# Side-chain replacements in an antibody Fv against a YbjQ family protein

Target, a YbjQ family protein from Micrococcales (possibly a single domain): MSDQPAPQRGPDWRTAGWPIPVTTAFDFPDLEVRTTIGAVSGVYATSLGLARGVSASFSALARGEVVDMTALLAEARHHALQRVVGEAQRHGGNALLGVRFDSNEVGQGQIIEIHCYGTAVVVGARRP

Starting Fv, heavy chain (HC) and light chain (LC): VH: EVQLQESGTELVKPGASVKISCKASGYDIEVHQLHWVKQRPEQGLEWIGYIFPAAETIKYNEKFKVKATLTADQSSSTAYMQLNSLTSEDSAVYFCKRNESYDGDDRYWGQGTTLTVSS VL: DIELTQSPSSLSASLGGKVTITCKASQDIFNLLGWYQHKPGKGPRLLIHYEGSSGPGIPSRFRGSGSGRDYSFSISNLEGGDIATYYCLQQWYTLTFGGGTKLEIK

Backbone model:
Amino acid sequence: MSDQPAPQRGPDWRTAGWPIPVTTAFDFPDLEVRTTIGAVSGVYATSLGLARGVSASFSALARGEVVDMTALLAEARHHALQRVVGEAQRHGGNALLGVRFDSNEVGQGQIIEIHCYGTAVVVGARRP
Amino acid sequence: EVQLQESGTELVKPGASVKISCKASGYDIEVHQLHWVKQRPEQGLEWIGYIFPAAETIKYNEKFKVKATLTADQSSSTAYMQLNSLTSEDSAVYFCKRNESYDGDDRYWGQGTTLTVSS
Amino acid sequence: DIELTQSPSSLSASLGGKVTITCKASQDIFNLLGWYQHKPGKGPRLLIHYEGSSGPGIPSRFRGSGSGRDYSFSISNLEGGDIATYYCLQQWYTLTFGGGTKLEIK
């Protein structure tokens, strides 16, 4: 009984390589939301014409390589989330809740937009 | 409003340790990253690391992770940086700095602590 | 690590003139880049906040612009009080400083 390890917070989950904690959930188990700043969003758009004919890693496309749409979309989602994390920090948020993504085709399918949004908050340690 | 007040000038001998303080007022020290920066004339500004108490996160520049130890005491609203095994290369001005925010009213640097290490 | 390449490393200009300093990041930093003035014996002073916004009480002759990886900063109508070292600083992840630009006025 006395040998039980202290509760672990899990490796890297709080920041997971981000400057602030990020979650798709609406709370953090061991953090208390002290202030809700508000909704933040970010958009990343890419041209499918550029993806087919130039690069994006654009040098690979310029060499005539087959477009990997899965990798392109994964990179776009990552970039969109990076922008939302930046917006949260800009507004004084120290954490990001409720992260969601939407994808749209615009310009007659020539452009893919990735929208990312969430709620910027200020969190602190839970108190009794 | 926000104010960061550092400890005063330190004169120490090689091999010793020193603990520099940064007292925060006007905000809750727990909820923002507090960074430490080393300044020497020939080297410009170097980032040492930050402490983010709410997220229980401390990040160090690899160059400094053996040299420096960052802590914070919420009850006194004070962050600390301990520098160990001092050499003349550690003589510098050390700043604490809070993350800036969008409102643009950001003078979030301490006044600096001059550390002199001399034999 | 995010690198900031600041150019030029030094400048010499006349009173009333204009100078421009550039800062290029090794990756997108999402407009979380500021410009600071540093004089010996004092802490750095924020001039330009994210996305080119001026810090509090900063004259409009200090201007910043840029996005992605490429940022610029200018000072017009140079005054003797502008003699200082200027730094770009990114705050996206950790902190990274440009190498600095020493400004001299003839």

The site comprises a helical stretch from Q82 to H91, the loop at G92 and G93, strand residues including R34, N94 and V122 to A125, and a loop carrying W18 to P21. In the starting model, the LC covers much of the helix, the HC reaches the strands, and both meet the W18 loop. Binder residues are labelled HC or LC and numbered sequentially along each chain; unlabelled residues belong to the target.

All structures and binding effects described here are computed, not measured in a laboratory. Each design is made from the current lead, initially the starting Fv, and compared with it.

## Design 1: LC W92H

LC W92, in CDR-L3, packs against W18, P19, Q82, V85 and G86, and its backbone hydrogen-bonds to Q89. The replacement is predicted to be strongly damaging and is discarded. No reliable binding pose emerges, probably because the smaller, more polar histidine cannot cover the surface that tryptophan spans.

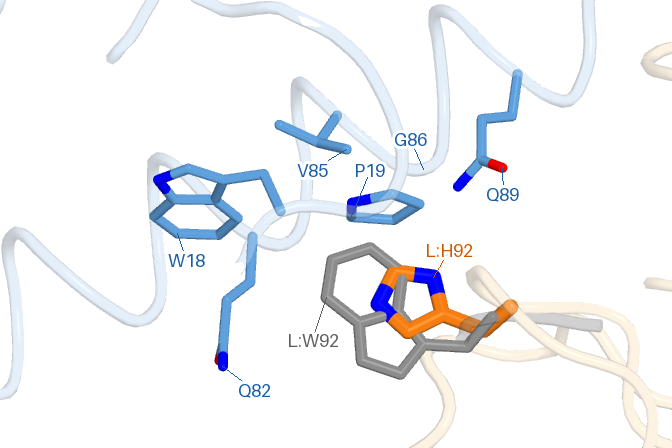
LC W92H beside W18, P19, Q82, V85, G86 and Q89, with the old side chain gray, the new one orange and target residues blue. Here and below, any dashes link polar atoms that lie close in one sampled model; a bond that most other predictions lack is treated as absent in the text.

## Design 2: HC Y102K

In CDR-H3, HC Y102 rests against H91 and shares a backbone-to-backbone hydrogen bond with R90. Lysine is predicted to be advantageous, and this design becomes the current lead. HC K102 only grazes R90 and H91, while HC F52 gains packing on I20. A small shift in the pose may help, but the local contacts do not explain the gain.

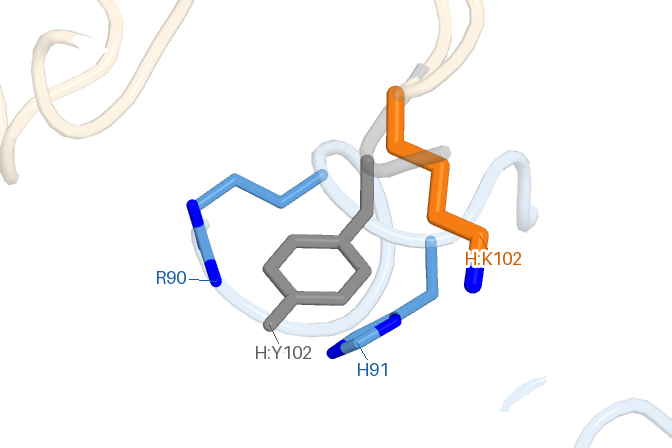
HC Y102K with R90 and H91.

## Design 3: LC W92M

In the current lead, LC W92 lies on Q82, V85 and G86 and keeps its backbone bond to Q89. Methionine is predicted to be severely damaging, so tryptophan stays. The complex cannot be placed with confidence, which suggests that a flexible hydrophobic chain is no substitute for a broad, rigid ring.

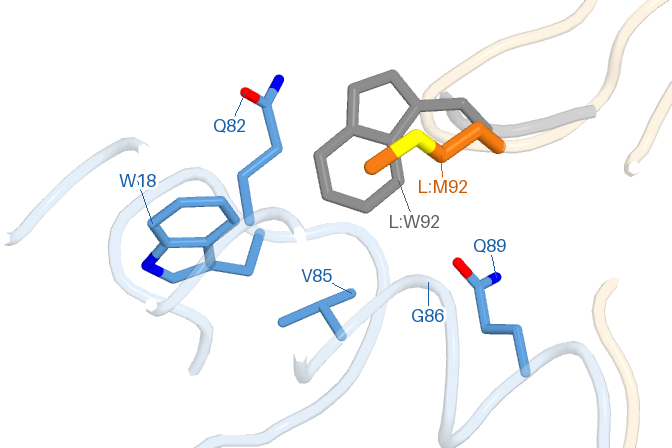
LC W92M with W18, Q82, V85, G86 and Q89.

## Design 4: HC E30N and LC L32P

HC E30, in CDR-H1, forms a salt bridge with R34, packs on G124 and A125, and hydrogen-bonds to the A125 backbone. LC L32, in CDR-L1, contacts G86, Q89 and R90. Together the replacements are predicted to be highly damaging, and neither is kept. The model finds no dependable pose. Asparagine removes a charge and proline may distort the loop, but their effects cannot be separated.

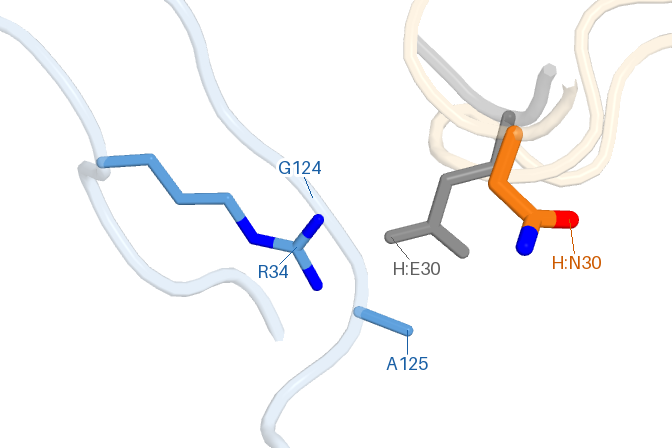
HC E30N with R34, G124 and A125.

## Design 5: LC W92H

Histidine again replaces the tryptophan that covers Q82, V85 and G86, now with HC K102 present. It is predicted to be strongly damaging and is dropped. The pose is once more unresolved, so the apparent need for a large ring holds in both backgrounds.

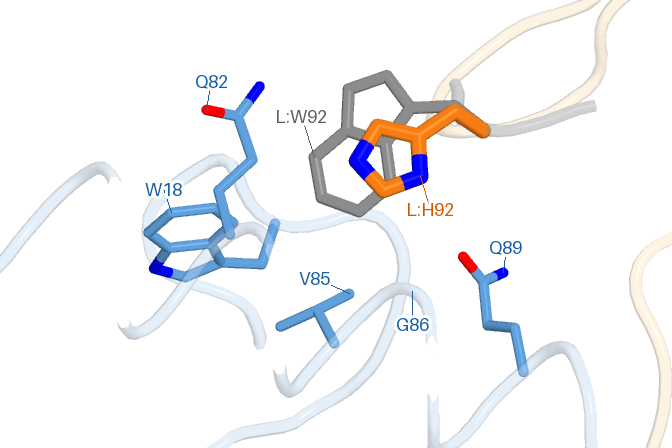
LC W92H with W18, Q82, V85, G86 and Q89.

## Design 6: LC E51A

LC E51, in CDR-L2, packs against R90 and forms a salt bridge with it. Shortening it to alanine is predicted to be severely damaging, and glutamate is retained. No credible pose remains. The charge pair probably helps anchor the LC to the helix, although alanine removes the packing too.

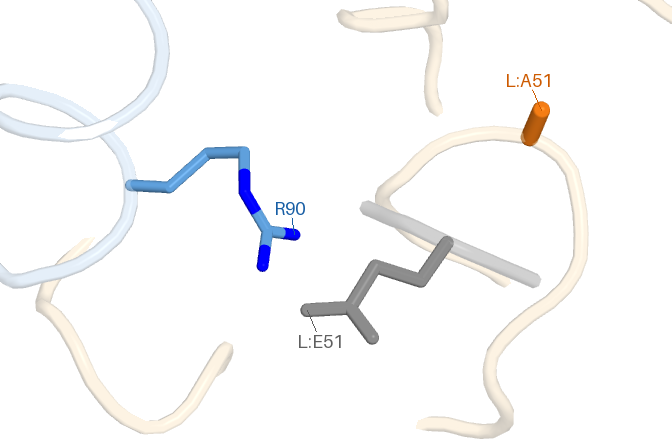
LC E51A with R90.

## Design 7: HC E30F

This replacement affects only the glutamate that pairs with R34 and contacts G124 and A125. The design is rejected because phenylalanine is predicted to be highly damaging. The docking is uncertain, and the likely cause is that a nonpolar ring supplies neither the salt bridge nor the side-chain hydrogen bond to A125. The asparagine in design 4 also lacks the charge.

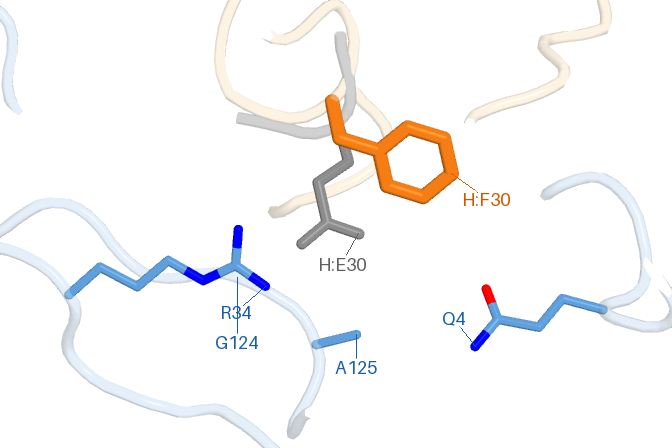
HC E30F with Q4, R34, G124 and A125.

## Design 8: HC F52L and LC F30I

HC F52, in CDR-H2, packs on I20, P21 and N94, while LC F30, in CDR-L1, lies against Q82 and R83. The pair is predicted to be strongly damaging and is set aside. No convincing pose is obtained. Both positions stay hydrophobic but lose a flat aromatic face, and either could be responsible.

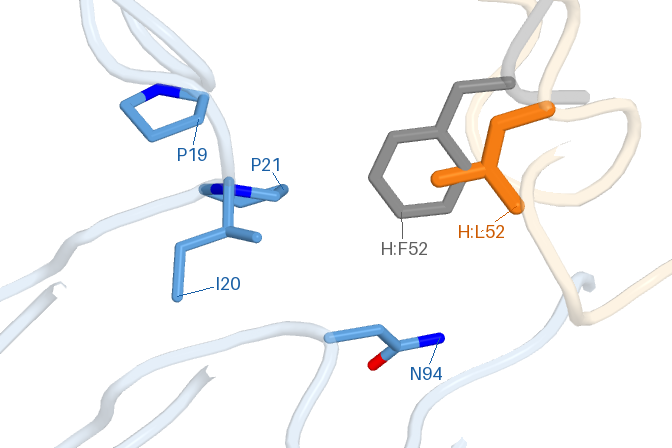
HC F52L with P19, I20, P21 and N94.

## Design 9: HC H32Y

HC H32, in CDR-H1, makes only faint contact with G92. Tyrosine is predicted to be advantageous, making this the current lead. HC Y32 hydrogen-bonds to the G92 backbone and packs on G92 and N94. Glycine leaves its backbone accessible, and the longer, hydroxyl-tipped side chain probably spans a gap that histidine leaves open.

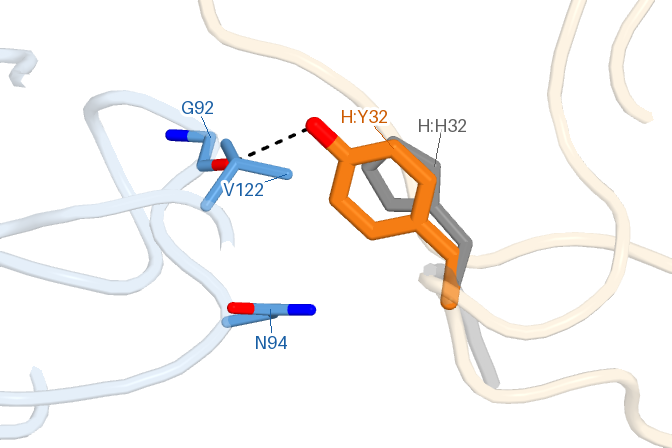
HC H32Y with G92, N94 and V122.

## Design 10: HC F52G

Glycine removes the ring that sits against I20, P21 and N94. This is predicted to be severely damaging, and the current lead stands. The Fv has no well-defined placement, plausibly because hydrophobic packing is lost and CDR-H2 becomes more flexible. Unlike design 8, this design isolates the importance of HC F52.

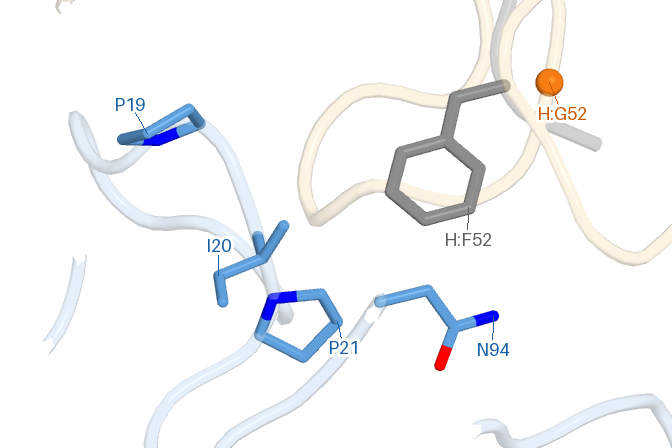
HC F52G with P19, I20, P21 and N94.

## Design 11: HC A55S

HC A55, in CDR-H2, packs on P21. Serine is predicted to be damaging and is not adopted. It contacts L31 instead, and HC A54 gains packing on G124. However, HC Y32 loses its G92 hydrogen bond and N94 packing, and HC F52 leaves I20. The added hydroxyl may suit the nonpolar proline poorly and shift the neighbouring loops.

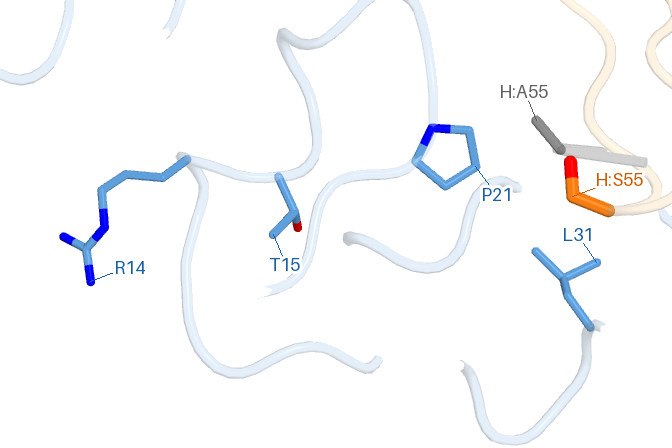
HC A55S with R14, T15, P21 and L31.

## Design 12: LC F30K

LC F30 contacts H79, Q82 and R83 in the current lead. Lysine is predicted to be highly damaging, so phenylalanine remains. Of the three contacts, only Q82 survives. The hydrogen bonds from LC D28 to H79 and LC W92 to Q89 disappear, as does LC L32 packing on G86, while HC A54 gains G124 and LC Y93 gains G17. Losing the ring probably loosens the fit along the helix, and a positive charge near R83 may add repulsion.

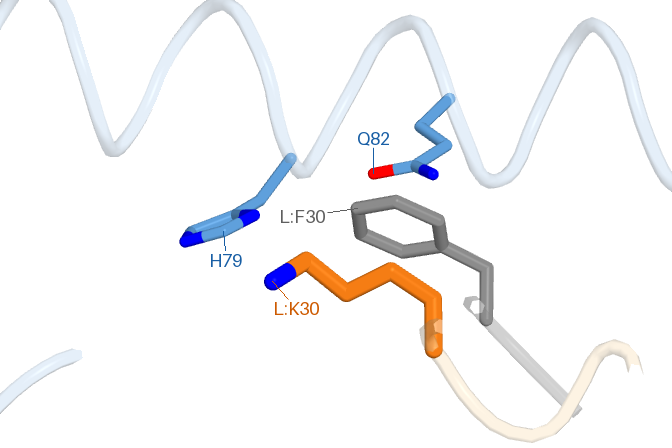
LC F30K with H79 and Q82.

## Design 13: HC F52W and LC W92F

HC F52 packs on I20, P21 and N94. LC W92 here packs on Q82, hydrogen-bonds to its backbone, and bonds through its own backbone to Q89. Exchanging the two ring types is predicted to be strongly damaging, and neither replacement is carried forward.

HC W52 keeps the same partners. LC F92 covers P19, Q82, V85 and G86 and keeps the Q89 bond, but has no ring NH to offer Q82. HC V31 loses V122 and HC Y32 loses N94, while HC A54 gains G124. Exact ring shape may matter, though neither replacement can be blamed alone.

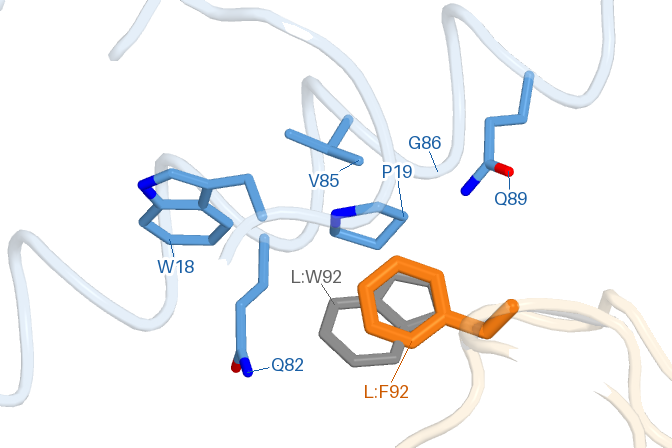
LC W92F with W18, P19, Q82, V85, G86 and Q89.

## Design 14: HC E100F and LC N31E

HC E100, in CDR-H3, just brushes Q89, and LC N31, in CDR-L1, has no consistent target contact. The pair is predicted to be tolerated, with essentially no net change, and the current lead is retained. HC F100 packs on Q89, and LC E31 forms a salt bridge with R83. Meanwhile, HC Y32 loses N94, and LC E51 stops packing on R90 but moves away from the like-charged E87. These gains and losses may cancel.

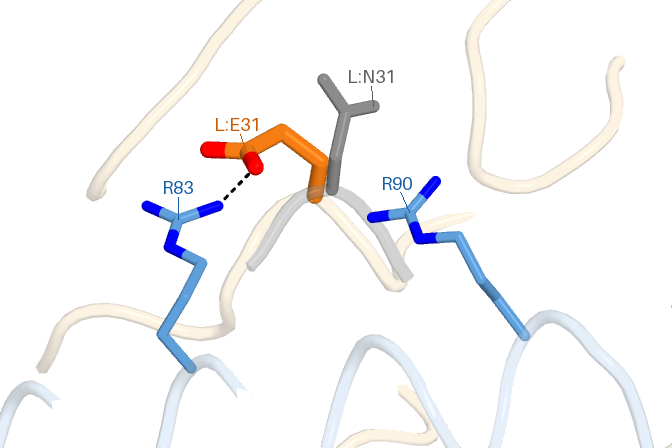
LC N31E with R83 and R90.

## Design 15: HC N99R and LC Q91E

HC N99, in CDR-H3, and LC Q91, in CDR-L3, each make marginal contact with Q89. The combination is predicted to be advantageous, and both replacements enter the current lead. HC R99 packs on Q89 and hydrogen-bonds to it and to the G93 backbone, while LC E91 remains peripheral. Arginine's reach and multiple donors plausibly suit the end of the helix, but neither replacement is tested alone.

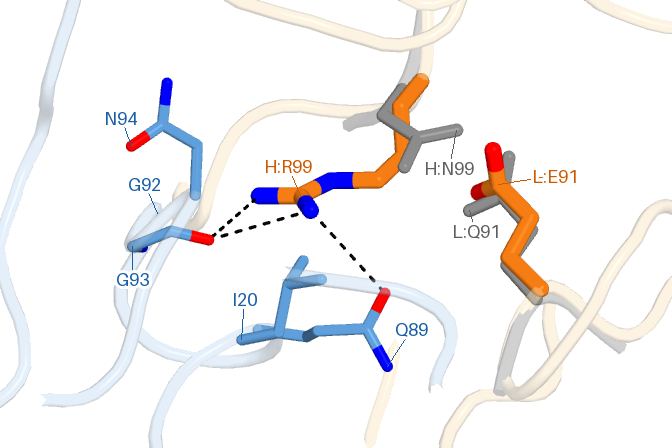
HC N99R and LC Q91E with I20, Q89, G92, G93 and N94.

## Design 16: HC V31Q

HC V31, in CDR-H1, packs on V122 and hydrogen-bonds through its backbone to N94. Glutamine is predicted to be damaging, so valine is kept. Both contacts persist, but HC Y32 no longer packs on N94. A compact nonpolar side chain may fit V122 better. The contacts are an incomplete explanation, since design 14 loses the same N94 packing without a net penalty.

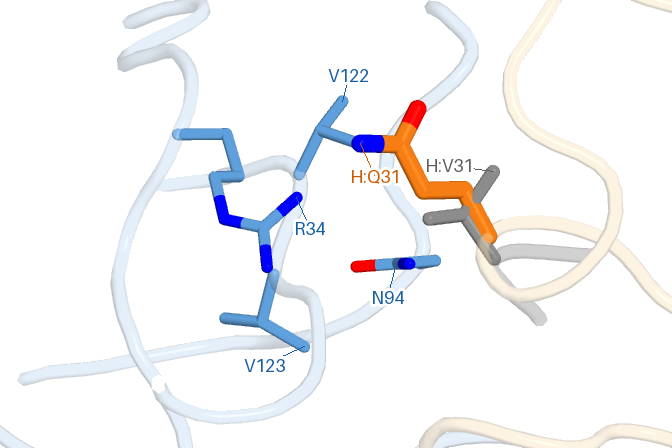
HC V31Q with R34, N94, V122 and V123.

## Final design and preferences of the site

Design 15 is the best overall, carrying HC H32Y, HC N99R, HC Y102K and LC Q91E. It is predicted to be highly advantageous relative to the starting Fv, and its interface is modelled with confidence.

Final Fv: VH: EVQLQESGTELVKPGASVKISCKASGYDIEVYQLHWVKQRPEQGLEWIGYIFPAAETIKYNEKFKVKATLTADQSSSTAYMQLNSLTSEDSAVYFCKRRESKDGDDRYWGQGTTLTVSS VL: DIELTQSPSSLSASLGGKVTITCKASQDIFNLLGWYQHKPGKGPRLLIHYEGSSGPGIPSRFRGSGSGRDYSFSISNLEGGDIATYYCLQEWYTLTFGGGTKLEIK

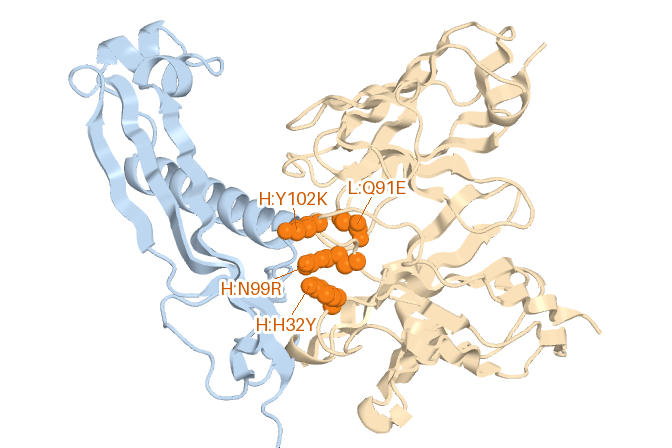
The final complex, with the target pale blue, the binder pale orange and side chains that differ from the start as orange spheres.

The predictions favor acidic partners for two target arginines: HC E30 at R34, alongside HC D28, and LC E51 at R90. They also favor keeping three aromatic side chains: LC W92 between the helix and the W18 loop, LC F30 against Q82 and R83, and HC F52 against I20, P21 and N94. Small nonpolar residues are preferred at HC V31 and HC A55, facing V122 and P21.

The predicted gains cluster near the end of the helix. Tyrosine at HC position 32 reaches the G92 backbone, and arginine at HC position 99, assessed only with LC E91, reaches Q89 and G93. Lysine is favored over tyrosine at HC position 102 for reasons that remain unclear. The replacements to avoid are those that neutralize the tested acidic anchors, shrink or remove the three rings, or add polarity at the small nonpolar contacts.